The target was Microcin J25-processing protein McjB C-terminal domain-containing protein, from Aeromonas.

Target sequence: MNIVELKKHVSDFRGALDRLDWFSMPSNFRKFPLGTCGAISDILAEHLYKQGIQEIEYVSGVSCQHRQNSHAWLEIAGYIIDITADQFPDCNEPVIVTDDHTWHHRFKESVRRPAGFLNGFKSTSRPTLNAVRDLNIVYKAALACL

Starting minibinder sequence: LAGLTLRELHRALLERFRRKLERFRRAGRASRETAERAEDLFAKALRRARAAGHSSEFLRRLYDTFDYLVDEELRRRQ

Computed backbone of the complex, before any changes:
């Protein structure tokens, strides 16, 4: 995939998320981007799959400094894709697409799996029907705001 | 409140939130780090909402949401 095109797809999708009426979304998403990094990463991955991008990994880790804090993002061919890092005070970038992993090394990796919630039939994970419905509601709303 | 431009409302809501956080910090109910993180999140949320074209009513609901989340977080820590 062309990195310039990847950045455009990711930026467009984050822009759509910013335009959502979050108060009409499932309640656990109303504080986006705070606390939604895993769900948003999987939703972004579904969008990127539809753009023909493949081999997207979901990665999450636990903060080395604050062990109660975790973060999740996507990785594609050695590039980090992160659209929820601006929930942290030292990051003002709503969109990160970089092959420089330095900032993300603050999290000790705990999960690495194929990304995407609509790929659930290909995963050993079994989210509840309510969780799948809620993710799909947010995903479809984001597509409508592109 | 009534008659404020969107820019004036943004500034007023941020100032009100800062005052709330300062009261909690002075009372020993929030650390400096916690207050700074909460202010940063709210400031970013307001900027994003304005850039995305959201209404003044949306900005007021953002304040109510963050106000509630701060109260809830501090309740958990006690």

All structures and outcomes described here were computed predictions, not measurements.

## Trial 1: Position 58

With the binder edit p.Phe58Tyr, the modelled interface improved. In helix 3, Phe58 had rested against target Phe23. Tyrosine kept that contact, reached target Asp21 and hydrogen-bonded to the backbone of target Trp22. Adding a hydroxyl while preserving the ring probably explained the gain, and this variant became the running best.

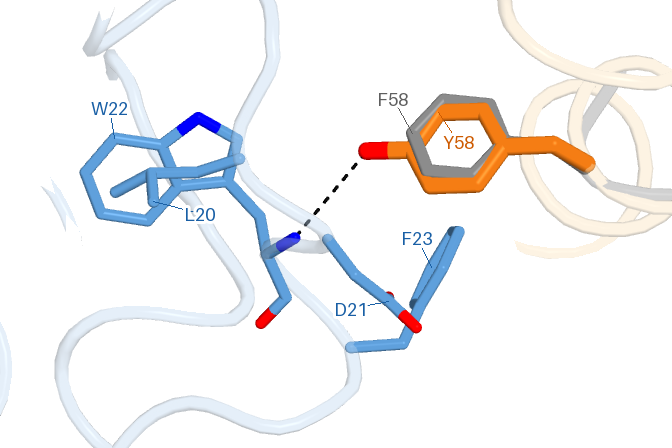
The p.Phe58Tyr edit, with the old side chain gray, the new one orange and target Leu20, Asp21, Trp22 and Phe23 blue. Each close-up shows one of several predicted models, with close polar atoms joined by dashes; the description keeps to bonds found in a majority of the models.

## Trial 2: Position 61

The p.Arg61Tyr variant ranked far lower than the running best. Arg61, in helix 3, had also leaned on target Phe23. With tyrosine, the binder could not be placed reliably, so its new contacts were unknown.

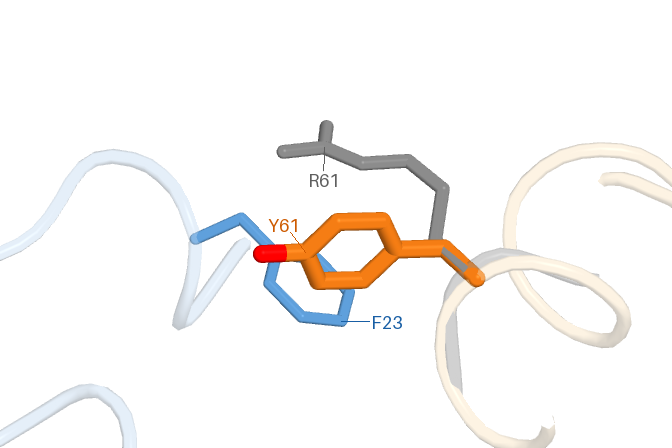
The p.Arg61Tyr edit, overlaid on the earlier pose, near target Phe23.

## Trial 3: Position 61

The edit p.Arg61Val was expected to reduce affinity greatly. No dependable complex emerged. Since both a ring and a short branched residue fared badly, arginine's flexible reach beside target Phe23, or its charge, may have mattered.

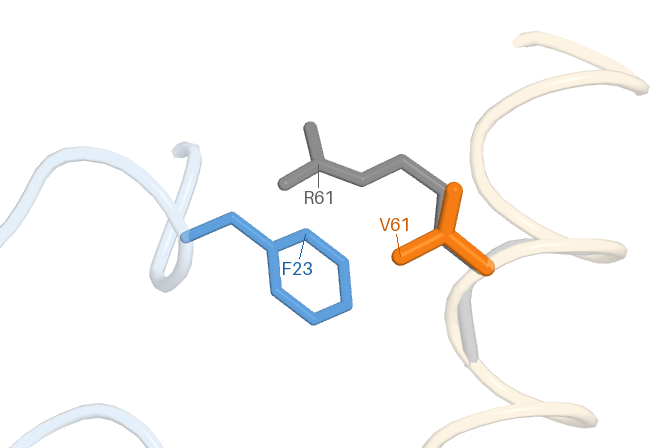
The p.Arg61Val edit, overlaid on the earlier pose, near target Phe23.

## Trial 4: Positions 40 and 65

Combining p.Asp40Met and p.Thr65Ser gave a design that ranked higher. In helix 2, Met40 kept aspartate's contact with target Pro89, plausibly suiting that nonpolar ring better. In helix 3, Ser65 settled against target Phe23, which threonine had only grazed. Binder Lys44 also gained a hydrogen bond to target Asn92, while binder Leu41 lost contact with target Gln87. Neither edit could be credited alone, and both were carried forward.

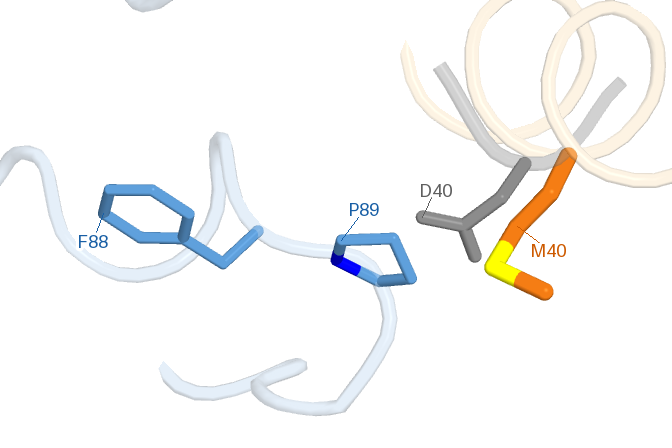
The p.Asp40Met edit beside target Phe88 and Pro89.

## Trial 5: Position 54

After p.His54Tyr, the design ranked much lower. His54, in the loop between helices 2 and 3, had hydrogen-bonded to the target backbone at Asp18 and Leu20 and lain against target Arg19. The larger ring may have been unable to reproduce that geometry, although its placement was uncertain.

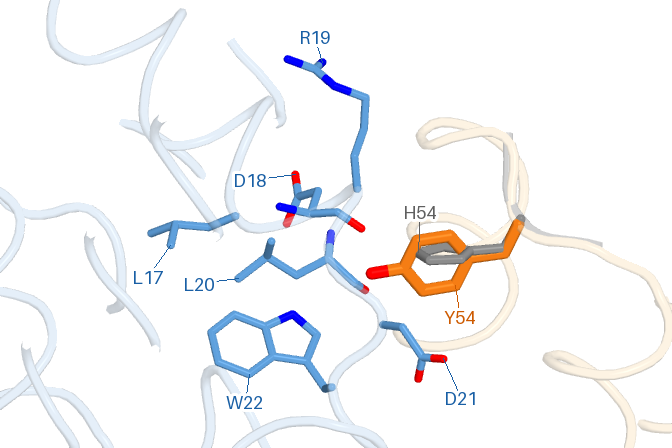
The p.His54Tyr edit, overlaid on the earlier pose, near target Asp18, Arg19 and Leu20.

## Trial 6: Positions 48 and 62

A variant carrying p.Arg48Glu and p.Leu62Met was expected to be a far weaker binder. Arg48, in helix 2, had formed a salt bridge with target Asp86 and touched target Asp18 and Pro33, despite the like charge of target Arg14 nearby. Leu62, in helix 3, had contacted target Phe23. The variant had no reliable binding mode. Repulsion between glutamate and the aspartates was plausible, but the two edits could not be separated.

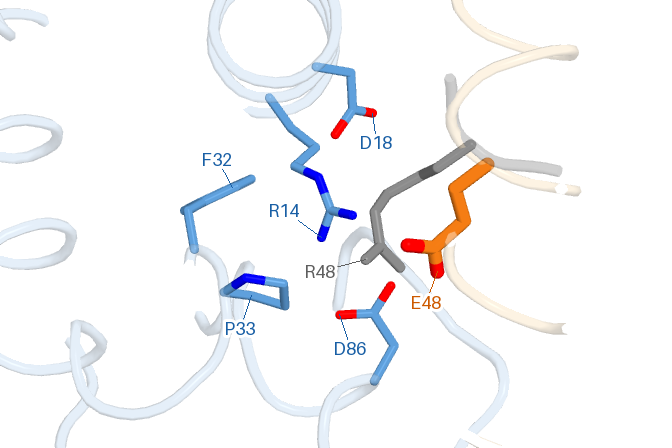
The p.Arg48Glu edit among target Arg14, Asp18, Pro33 and Asp86.

## Trial 7: Positions 48 and 58

Together, p.Arg48Asn and p.Tyr58Val ranked far below the running best. Asparagine lacked the charge to pair with target Asp86, and valine lacked the ring that had met target Asp21 and Phe23. Either loss could have contributed, but the model was too uncertain to show new contacts.

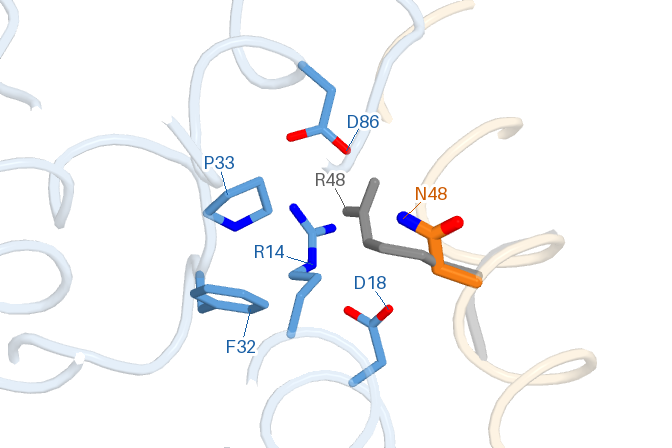
The p.Arg48Asn edit, overlaid on the earlier pose, near target Arg14, Asp18 and Asp86.

## Trial 8: Position 54

The edit p.His54Glu was expected to reduce affinity sharply. The binder's position was left unresolved. Charged glutamate cannot donate hydrogen bonds, which probably made it a poor partner for the backbone carbonyls of target Asp18 and Leu20.

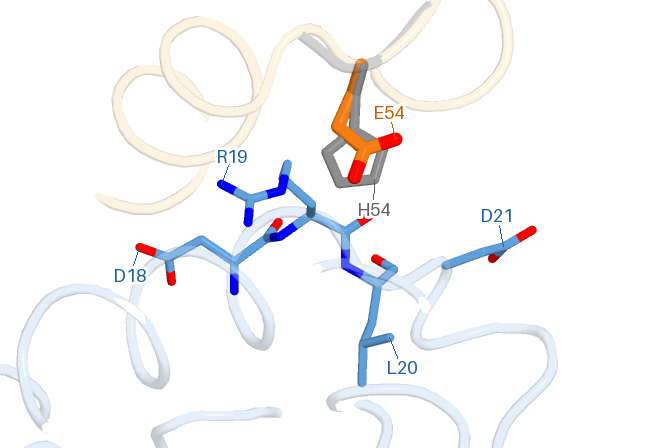
The p.His54Glu edit, overlaid on the earlier pose, near target Asp18 through Asp21.

## Trial 9: Position 62

With p.Leu62Val, the design ranked far lower. No trustworthy complex was obtained. Valine is shorter than leucine and less suited to helices, so it may have compromised both the contact with target Phe23 and helix 3 itself.

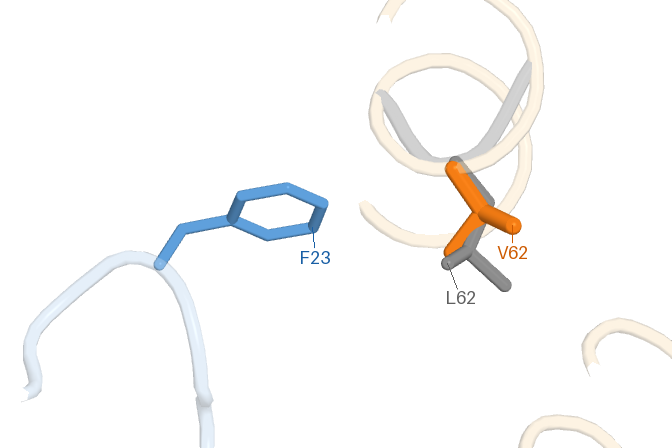
The p.Leu62Val edit, overlaid on the earlier pose, near target Phe23.

## Trial 10: Position 48

The modelled interface deteriorated severely with p.Arg48His. Histidine only brushed target Arg14 and Asp86, and the salt bridge disappeared. This single edit suggested that arginine's length and charge were valuable in their own right.

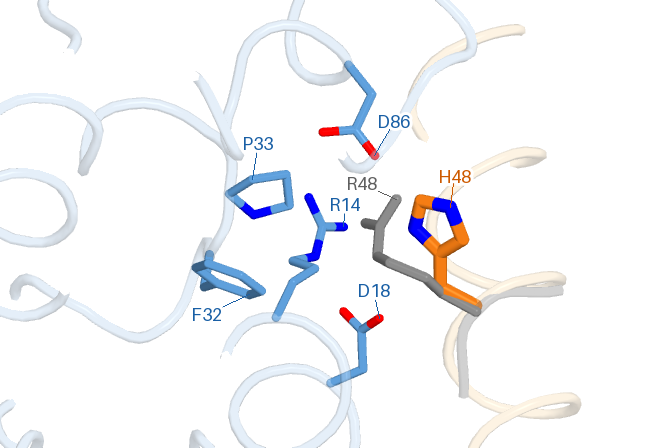
The p.Arg48His edit among target Arg14, Asp18, Pro33 and Asp86.

## Trial 11: Position 54

The p.His54Met variant was expected to be a much weaker binder. It could not be positioned with confidence. Methionine's side chain has no donor to replace the hydrogen bonds to target Asp18 and Leu20, a likely reason for the decline.

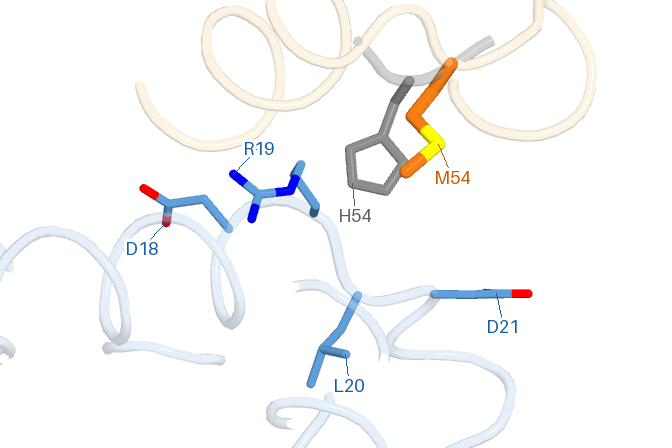
The p.His54Met edit beside target Asp18 through Asp21.

## Trial 12: Position 48

Introducing p.Arg48Tyr made the modelled interface deteriorate greatly. Tyrosine touched and hydrogen-bonded to target Asp86, and binder Leu41 regained contact with target Gln87. These apparently could not compensate for losing arginine's salt bridge and its packing against target Asp18 and Pro33.

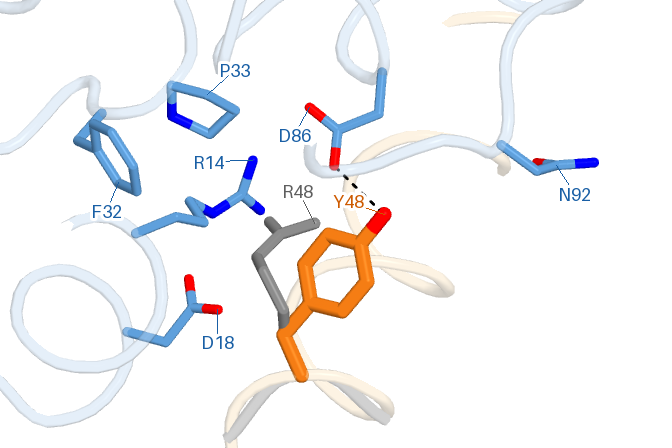
The p.Arg48Tyr edit among target Asp18, Pro33, Asp86 and Asn92.

## Trial 13: Position 62

The p.Leu62Ala variant ranked lower. Alanine scarcely reached target Phe23, and binder Ser65 lost its contact with that ring too. The setback was smaller than with valine, so size alone was no explanation. Alanine's preference for helices may have softened the loss.

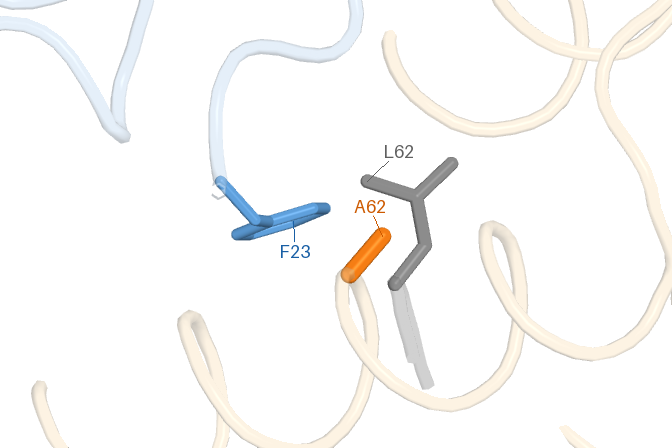
The p.Leu62Ala edit beside target Phe23.

## Trial 14: Position 58

The edit p.Tyr58Trp was expected to reduce affinity substantially. No convincing arrangement of the two proteins emerged. The site by target Asp21 and Phe23 had accommodated phenylalanine and tyrosine, so the double ring was perhaps too bulky.

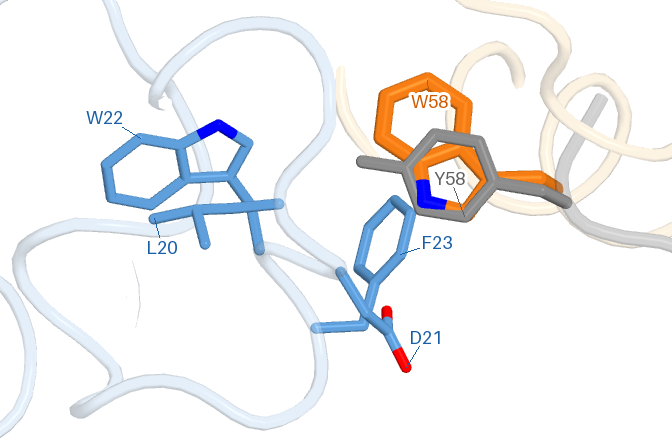
The p.Tyr58Trp edit beside target Leu20 through Phe23.

## Trial 15: Position 44

With p.Lys44Met, the design ranked far lower. From helix 2, Lys44 had hydrogen-bonded to target Asn92 and to the backbone of target Asp86, Phe88 and Cys91. Methionine has similar reach but no ammonium group, and losing this network probably explained why the complex became uncertain.

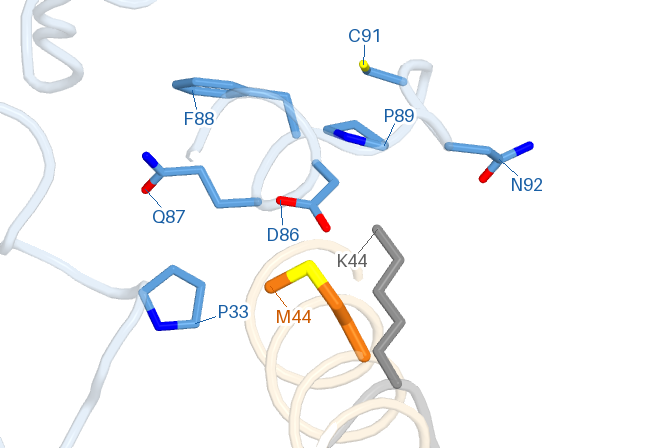
The p.Lys44Met edit among target Asp86, Phe88, Cys91 and Asn92.

## Trial 16: Positions 48 and 62

Pairing p.Arg48Gly with p.Leu62Phe was expected to give a far weaker binder. Glycine removed the side chain that had bridged to target Asp86 and may have loosened helix 2, while phenylalanine added bulk where leucine had met target Phe23. The model was unreliable, and neither effect was isolated.

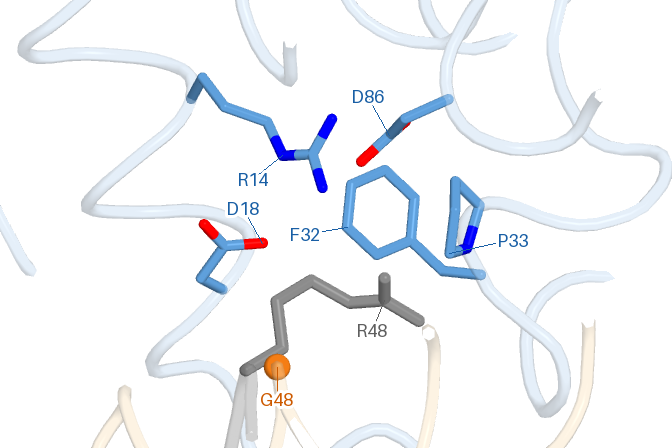
The p.Arg48Gly edit among target Arg14, Asp18, Pro33 and Asp86.

## Trial 17: Positions 40 and 44

The design with p.Met40Phe and p.Lys44Arg ranked much lower. Its contacts could not be established. Arginine's broad tip may have fitted poorly among the target backbone groups that had surrounded lysine, but phenylalanine near target Pro89 could also have been responsible.

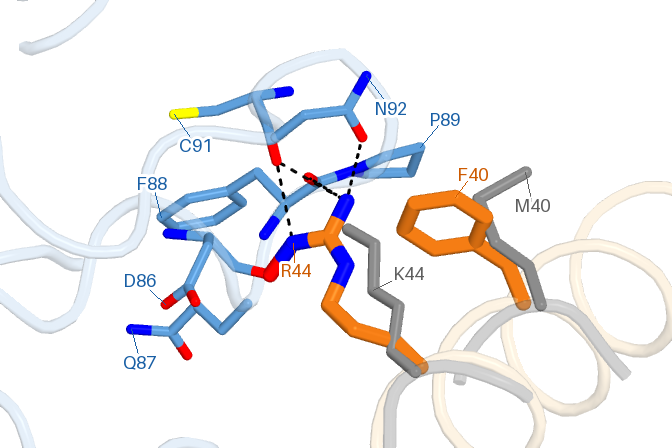
The p.Lys44Arg and p.Met40Phe edits beside target Asp86, Phe88, Pro89, Cys91 and Asn92.

## Trial 18: Position 54

After p.His54Lys, the modelled interface deteriorated. Lysine preserved the hydrogen bonds to target Asp18 and Leu20 and the contact with target Arg19, probably explaining why it cost less than the other replacements here. However, binder Ala52 lost its packing against target Arg19, as did binder Ser65 against target Phe23.

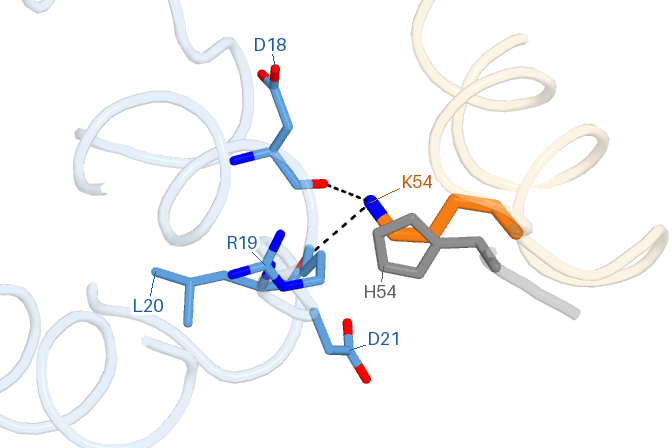
The p.His54Lys edit beside target Asp18 through Asp21.

## Trial 19: Position 69

The edit p.Leu69Asp was expected to enhance affinity greatly. In helix 3, Leu69 had simply rested against target Lys31, whereas aspartate formed a salt bridge with it. The same lysine gained hydrogen bonding with binder Ser65 and packing with binder Phe66. Charge pairing likely helped organize these contacts, and the edit was kept.

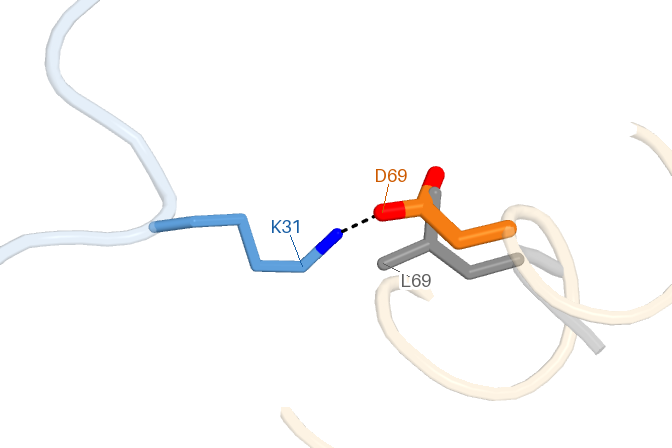
The p.Leu69Asp edit beside target Lys31.

## The resulting design

The best design overall carried p.Asp40Met, p.Phe58Tyr, p.Thr65Ser and p.Leu69Asp. It ranked far higher than the start, with a confidently predicted interface.

Final sequence: LAGLTLRELHRALLERFRRKLERFRRAGRASRETAERAEMLFAKALRRARAAGHSSEYLRRLYDSFDYDVDEELRRRQ

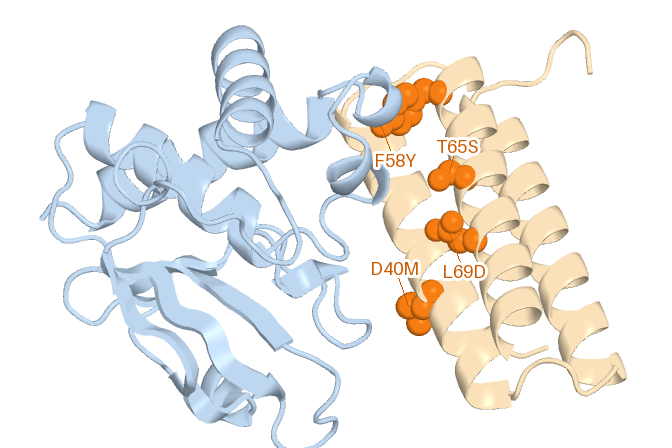
The final complex, with the target pale blue, the binder pale orange and side chains differing from the start as orange spheres.

For this target, the predictions favored four polar anchors on the binder: Lys44 donating hydrogen bonds to the target backbone at Asp86, Phe88 and Cys91, Arg48 pairing with target Asp86, His54 bonding to the target backbone at Asp18 and Leu20, and Asp69 pairing with target Lys31. Around target Phe23, they favored a single hydroxyl-bearing ring at binder position 58, a long arginine at 61 and a nonpolar leucine at 62. Binder Met40, against target Pro89, and the small Ser65 were supported only as a pair.

The predictions argued against removing the positive charge at binder position 44 or 48, replacing His54 even with another donor, enlarging the ring at 58, exchanging Arg61 for tyrosine or valine, and shortening Leu62.